# Side-chain swaps in a nanobody against a PadR family regulator

The surface covered by this binder is a patch of β-strand with neighbouring helices and loops. It belongs to the target, a PadR family transcriptional regulator from a Gemmatimonadota bacterium, and the binder is a nanobody. All structures and binding outcomes here come from computation, not measurement.

Target sequence: MGKYLLGEFEHLVLLTIIRLGDSAYGVSITNDLTAQTGKEVAQAATYLTLRRLEEKGWITGSAGEATAKRGGRVKRYYRITHAGLARVKESRDTLLSMWSGIGEQLS

Starting nanobody, the first running best: EVQLVESGGGLVQPGGSLRLSCAASGSISSFNYMAWYRQAPGKGRELVAGITSSGSTNYADSVKGRFTISRDNAKNTLYLQMNSLRPEDTAVYYCAFEKASRSSYVSTQYWGQGTLVTVSS

Folding the sequences together gives this model.
Amino acid sequence: MGKYLLGEFEHLVLLTIIRLGDSAYGVSITNDLTAQTGKEVAQAATYLTLRRLEEKGWITGSAGEATAKRGGRVKRYYRITHAGLARVKESRDTLLSMWSGIGEQLS
Amino acid sequence: EVQLVESGGGLVQPGGSLRLSCAASGSISSFNYMAWYRQAPGKGRELVAGITSSGSTNYADSVKGRFTISRDNAKNTLYLQMNSLRPEDTAVYYCAFEKASRSSYVSTQYWGQGTLVTVSS
């Protein structure tokens, strides 16, 4: 349990999947991460993280209605699992708890 | 909608083995993720093992090397082989299946009713 703290990038990827809803796929996730953080995000880093999250059972990937290789677009869309959602909520609650004692110090 | 029924729980001595089954009322090949969870008395429910539609598996650290998840798509059944059982494995074990939703950011999840595993000398 102690080593299961959500890594920062894993956390951001999961939030992005939630934000994008039915449009969450590798390129859109990377583009949203770049837009929201203001940092360049490598597509390879996104894909590696998506693979790890799926192997942990925190997200699911499925072929979308537009994933057929026809038309030159192969898409795999992602949804958060209930296990993944629980991890995001736990991480959020931990951070909020830690913020509650120092908010005035940082304003 | 799918119905899930677990079986194979029981009383076993430390070091023993059990095989849990989760029978689905419909095809399991349509699910993206199938998993076993457990809940010990007075504790939250925790993920034990999962398997993706592509066959990738994941395990809680506490069971890695001792438990094996598998499935039989023809029988629409998910399995958990539990070896080298310890008293700490005592819990109600549940299967849960998840299917990606077209209308929600979160997968749709289906649960069984659970089967009790007791590991005691």

Numbering is sequential along each chain and follows no antibody scheme. Every swap is in the nanobody, whose binding loops are CDR1, CDR2 and CDR3.

## Ser101Arg + Ser107Arg

Problem: In CDR3, Ser101 makes a backbone hydrogen bond to target Arg79, while Ser107 bonds to target Thr60 and Ile80. What happens when both become arginine?

Solution: The mutant is predicted to bind much more weakly and is dropped. It has no reliable placement. Long, positive side chains may crowd the strand or repel Arg79, but neither swap is isolated.

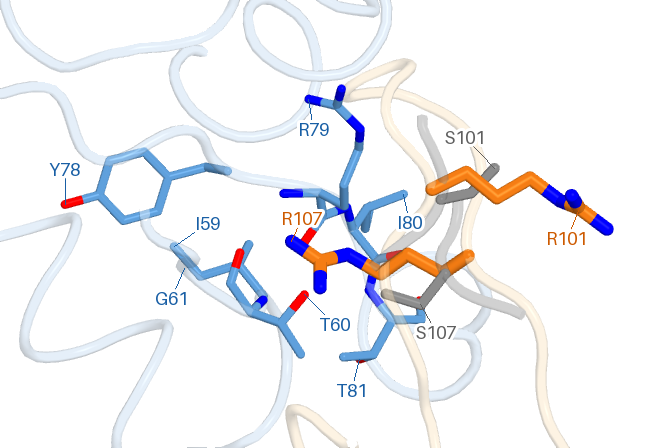
Ser101Arg + Ser107Arg laid onto the earlier pose near target Thr60, Arg79 and Ile80, with old side chains gray, new ones orange and target residues blue. Here and below, any dashes link polar atoms that lie close in one sampled model; a bond that most other predictions lack is treated as absent in the text.

## Asn58Gly + Tyr105Ala

Problem: Asn58 in CDR2 hydrogen-bonds to the backbone of target Lys56, and Tyr105 in CDR3 lies against target Ile18 and Ile80. How do smaller residues fare?

Solution: The predicted effect is negative, so both originals stay. The pose is uncertain; losing the polar side chain, the ring or both could be responsible.

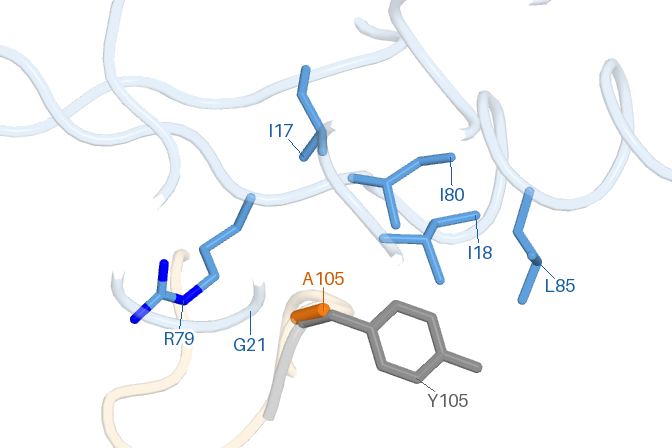
Tyr105Ala near target Ile18, Ile80 and Leu85.

## Glu98His

Problem: Glu98 in CDR3 rests on target Thr81 and His82, hydrogen-bonding to the latter's backbone and side chain. What does histidine do here?

Solution: It is predicted to be strongly deleterious and is discarded. No dependable pose emerges. A ring probably cannot reproduce the hydrogen bonds that glutamate accepts.

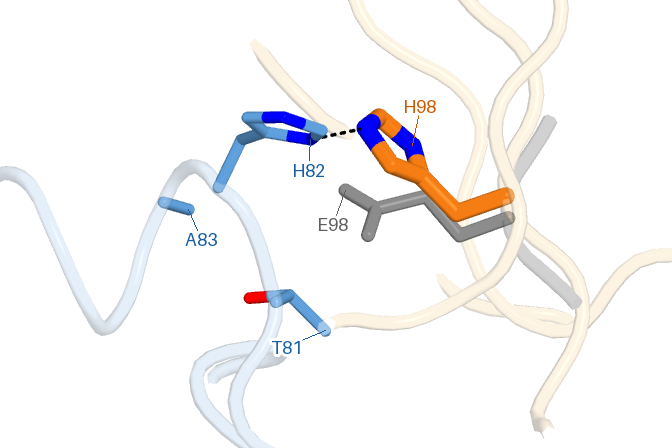
Glu98His beside target Thr81, His82 and Ala83.

## Arg102Ala

Problem: Arg102 in CDR3 forms a salt bridge with target Glu65. What follows from trimming it to alanine?

Solution: The swap is predicted to be neutral, and the running best stands. Alanine only grazes target Asp22, Tyr77 and Arg79. The bridge apparently adds little, as is common where water competes for charges.

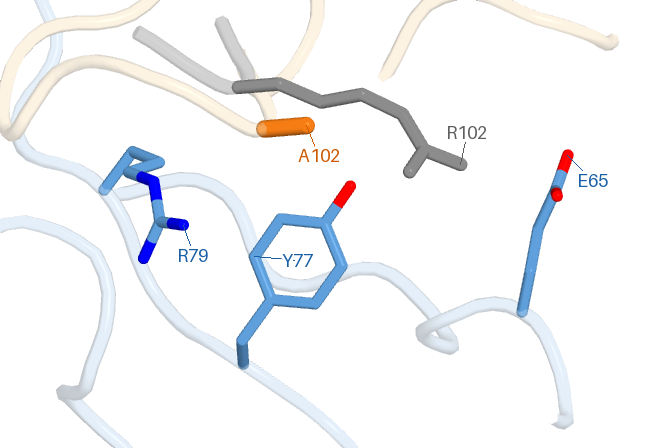
Arg102Ala with target Glu65, Tyr77 and Arg79.

## Asn32Arg + Glu98His

Problem: Asn32 in CDR1 touches target Thr60 and bonds to target Ser62, while Glu98 holds target His82. How does this pair of swaps fare?

Solution: Predicted binding is far weaker, and neither is kept. The binding geometry is unresolved. Glu98His alone has a similar effect, so little can be inferred about Arg32.

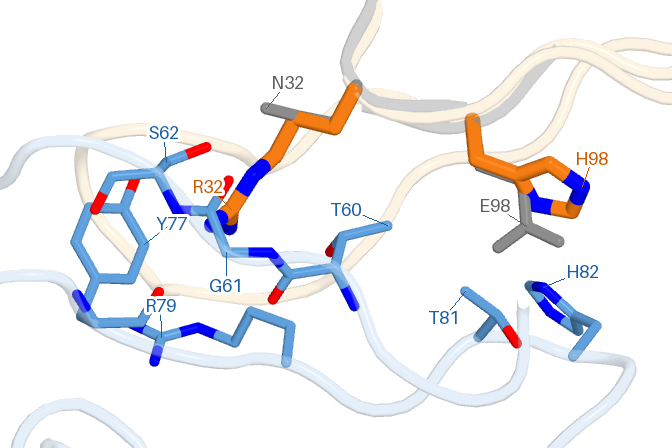
Asn32Arg + Glu98His laid onto the earlier pose near target Thr60, Ser62 and His82.

## Ser104Asn

Problem: Ser104 in CDR3 reaches target Arg79 through a backbone hydrogen bond. What if it becomes asparagine?

Solution: The mutant is predicted to bind more weakly, so serine stays. With no trustworthy pose, contacts offer no explanation, though asparagine might alter the loop's shape.

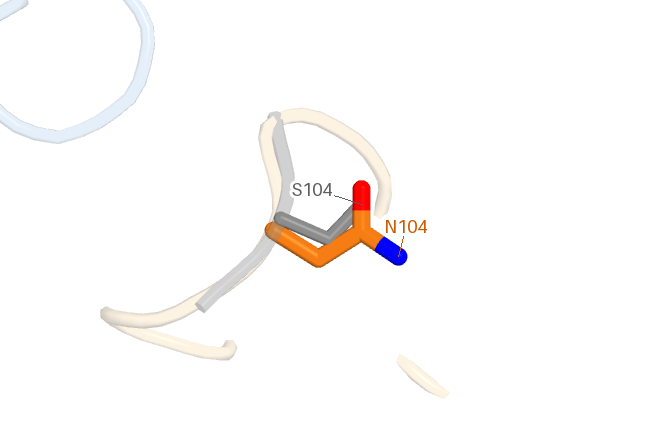
Ser104Asn, with no target residue near enough to draw.

## Glu98Tyr

Problem: What does tyrosine do in place of Glu98, which contacts target Thr81 and His82?

Solution: The predicted effect is strongly negative, and the swap is rejected. The model finds no convincing arrangement. A bulky, uncharged ring seems a poor substitute for the carboxylate.

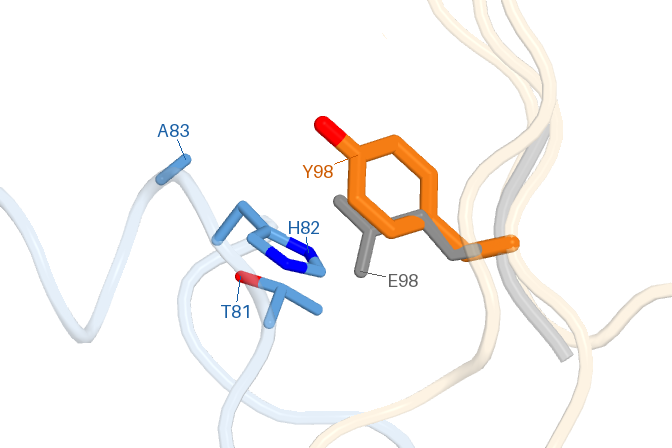
Glu98Tyr laid onto the earlier pose by target Thr81, His82 and Ala83.

## Glu98Asp

Problem: Aspartate has the same charge as Glu98 but is one carbon shorter. How does it serve opposite target His82?

Solution: It is predicted to be deleterious, though less so than histidine or tyrosine, and glutamate remains. The pose is again doubtful. The ordering suggests that both charge and reach matter.

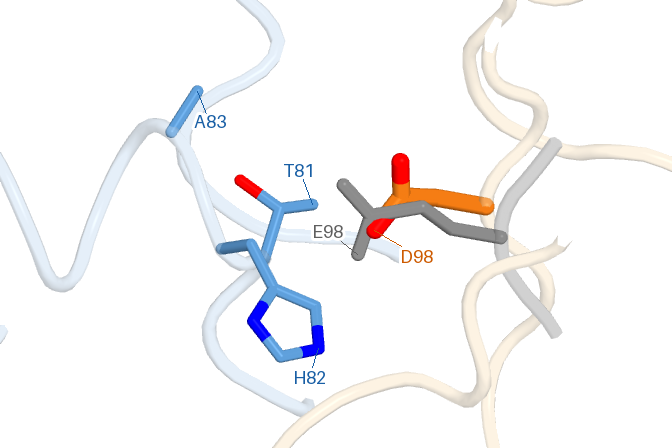
Glu98Asp next to target Thr81, His82 and Ala83.

## Asn32Ser + Glu98Ser

Problem: Asn32 bonds to target Ser62, and Glu98 to target His82. What happens with serine at both positions?

Solution: This mutant is predicted to bind far more weakly and is set aside. It cannot be placed with confidence. Losing the glutamate could suffice, although Ser32 may contribute.

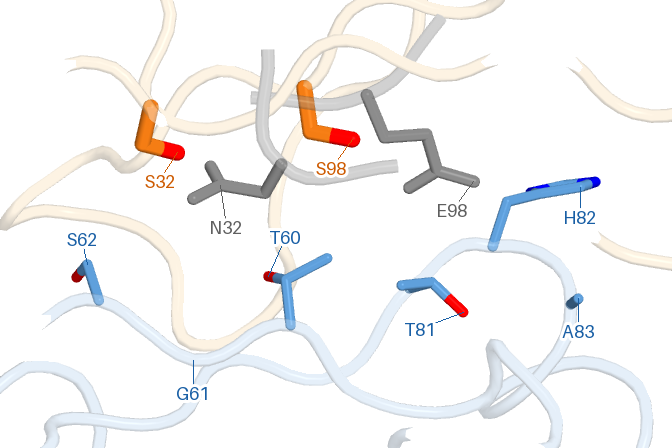
Asn32Ser + Glu98Ser near target Thr60, Ser62 and His82.

## Met34Gln

Problem: Met34 in CDR1 has no lasting contact with the target. What does glutamine change?

Solution: The predicted effect is neutral, and methionine is retained. Gln34 also stays off the target. Elsewhere, nanobody Thr52 meets target Glu55 and nanobody Arg102 meets target Tyr77, with no evident net gain.

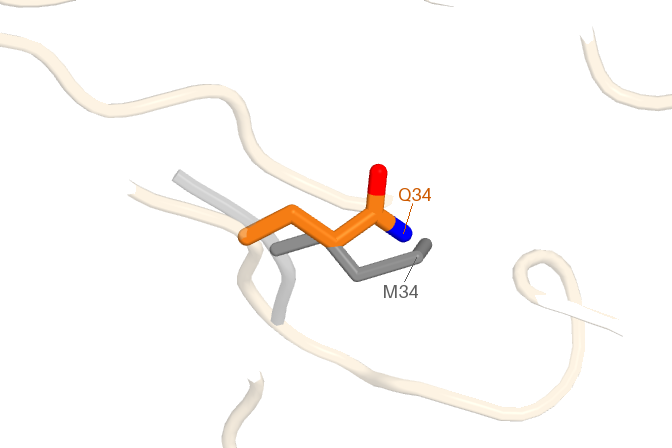
Met34Gln, with no target residue within drawing range.

## Ser107Thr

Problem: Ser107 hydrogen-bonds to target Thr60 and pairs backbones with target Ile80. What comes of adding a methyl group?

Solution: The mutant is predicted to bind more tightly and becomes the running best. Thr107 gives up the Thr60 bond but keeps the pairing, packs against target Thr81 and makes a backbone bond to target His82. Nanobody Glu98 gains a bond to the backbone of target Ala83. Threonine's branched side chain favors extended backbones and may settle this stretch against the target.

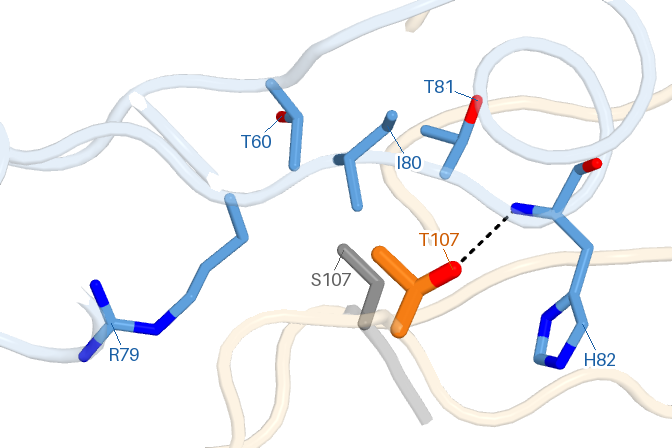
Ser107Thr among target Thr60, Ile80, Thr81 and His82.

## Ser56Phe

Problem: Ser56 in CDR2 touches Glu55 on a target helix. How does phenylalanine compare?

Solution: The swap is predicted to be beneficial and joins Thr107 in the running best. Phe56 has the same partner, so the gain may come from a broad ring covering more of the glutamate's carbon chain.

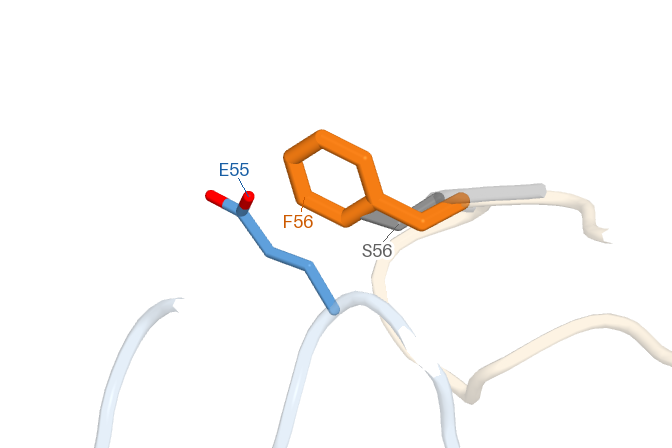
Ser56Phe beside target Glu55.

## Thr107Leu + Gln109Gly

Problem: Thr107 pairs with target Ile80 and touches target Thr81, while Gln109 in CDR3 leans on target His82. What do leucine and glycine do?

Solution: The predicted effect is strongly negative, and both are discarded. Leu107 still touches Thr81 but loses the backbone pairing, and Gly109 makes no stable contact. Nanobody Asn32 leaves target Thr60, nanobody Tyr33 moves from target Gly57 to Thr81, and nanobody Tyr37 reaches target Ala83. The binder seems to shift, and either swap could be the cause.

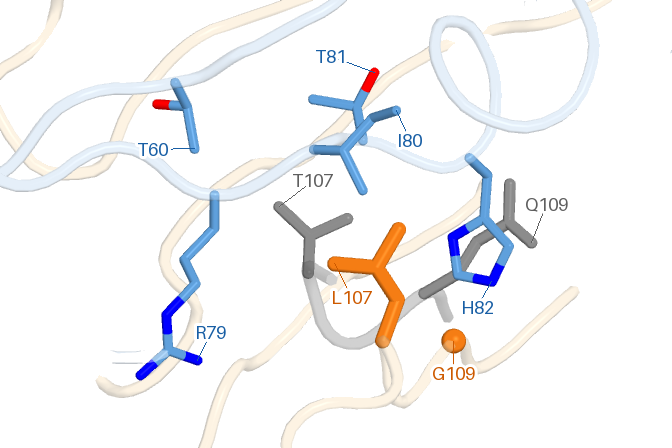
Thr107Leu + Gln109Gly near target Ile80, Thr81 and His82.

## Asn32Tyr + Gln109Tyr

Problem: Asn32 now hydrogen-bonds to target Thr60, and Gln109 rests on target His82. What is the effect of two tyrosines?

Solution: Binding is predicted to be much weaker, leaving the running best unchanged. No clear pose results. One or both rings may be too large for these sites.

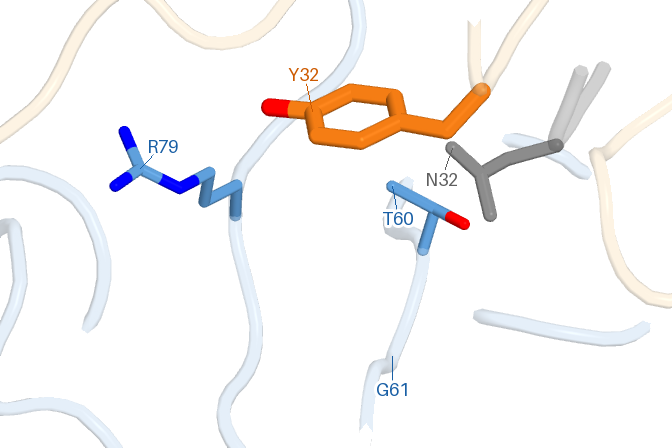
Asn32Tyr near target Thr60, Gly61 and Arg79.

## Ala100Met + Tyr105Trp

Problem: In CDR3, Ala100 only brushes target Thr60 and Arg79. Tyr105 touches target Ile18, Gly21 and Ile80, pairing backbones with the last. How do larger side chains fare?

Solution: The pair is predicted to bind more tightly, and both swaps enter the running best. Met100 spreads across target Thr60, Ser62, Tyr77, Tyr78 and Arg79. Trp105 loses Gly21 and the backbone bond but covers target Ile18, Ile80 and Leu85, while nanobody Tyr33 adds target Ala83. Burying more nonpolar surface is the likely reason, though the credit cannot be divided.

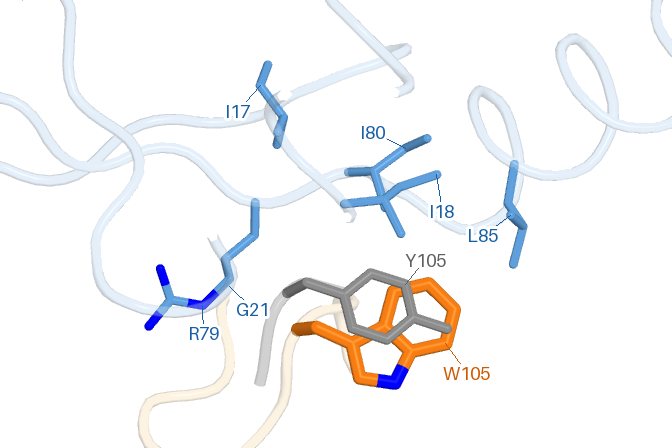
Tyr105Trp with target Ile18, Ile80 and Leu85.

## Arg102Ile + Val106Thr

Problem: Arg102 now scarcely reaches target Arg79, while Val106 in CDR3 sits against target Ile80 and His82. What do isoleucine and threonine bring?

Solution: Together they are predicted to be strongly deleterious, and neither is adopted. The pose is unreliable. Since position 102 tolerates alanine, a hydroxyl against Ile80 is a plausible culprit, but branched Ile102 could also strain the loop.

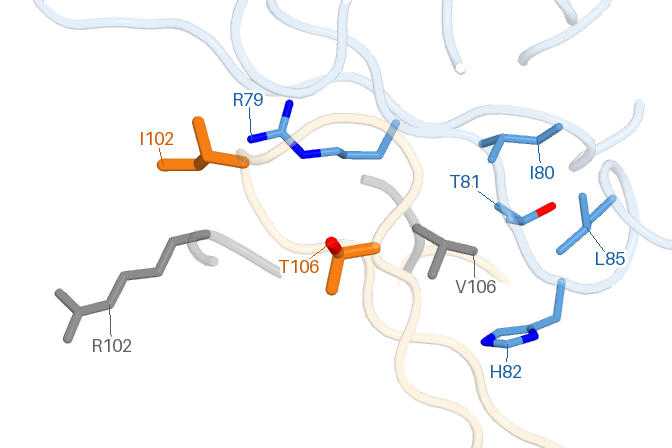
Arg102Ile + Val106Thr laid onto the earlier pose near target Arg79, Ile80 and His82.

## Met100Lys

Problem: Met100 lies across the target's strands, from Thr60 and Ser62 to Tyr77, Tyr78 and Arg79. How does the similarly long lysine compare?

Solution: Lysine is predicted to bind more weakly, so methionine stays. Lys100 hydrogen-bonds to Ser62 and still touches Arg79, but loses the other packing and brings like charges together. Both probably cost more than the new bond returns.

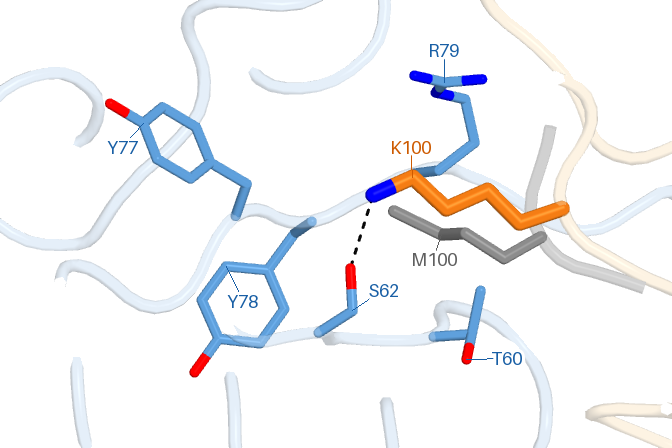
Met100Lys among target Ser62, Tyr77 and Arg79.

## The final design

The overall best carries Ser56Phe + Ala100Met + Tyr105Trp + Ser107Thr. It is predicted to bind far more tightly than the start, with moderate confidence in the modelled interface.

Final sequence: EVQLVESGGGLVQPGGSLRLSCAASGSISSFNYMAWYRQAPGKGRELVAGITSSGFTNYADSVKGRFTISRDNAKNTLYLQMNSLRPEDTAVYYCAFEKMSRSSWVTTQYWGQGTLVTVSS

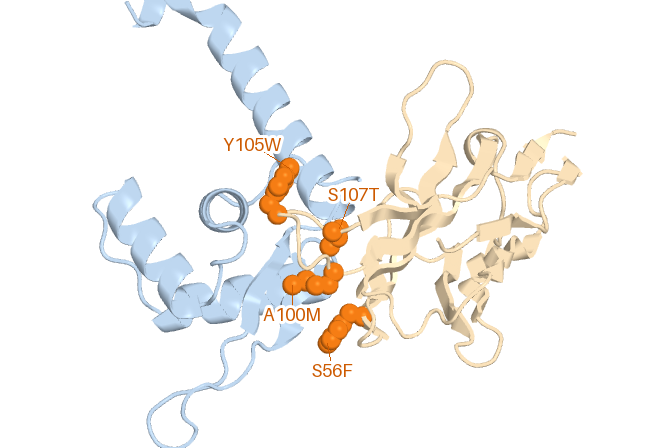
The final complex, target pale blue and binder pale orange, with side chains that differ from the start as orange spheres.

## What this target wants

The predictions favor a CDR3 running along target Arg79 to Ala83, with backbone hydrogen bonds from nanobody Ser101, Ser104 and Thr107. They favor glutamate at 98, facing target His82 and Ala83, and a small branched residue at 107.

Around that core, they favor nonpolar packing: methionine at 100 across the strands, tryptophan at 105 over target Ile18, Ile80 and Leu85, and phenylalanine at 56 against target Glu55. Nanobody Asn32, Asn58, Val106 and Gln109 also make contact and seem worth keeping, although they are only swapped alongside other residues. The salt bridge from position 102 appears dispensable.

The predictions argue against replacing Glu98, even with aspartate, against asparagine at 104, and against a positive charge at 100 beside target Arg79.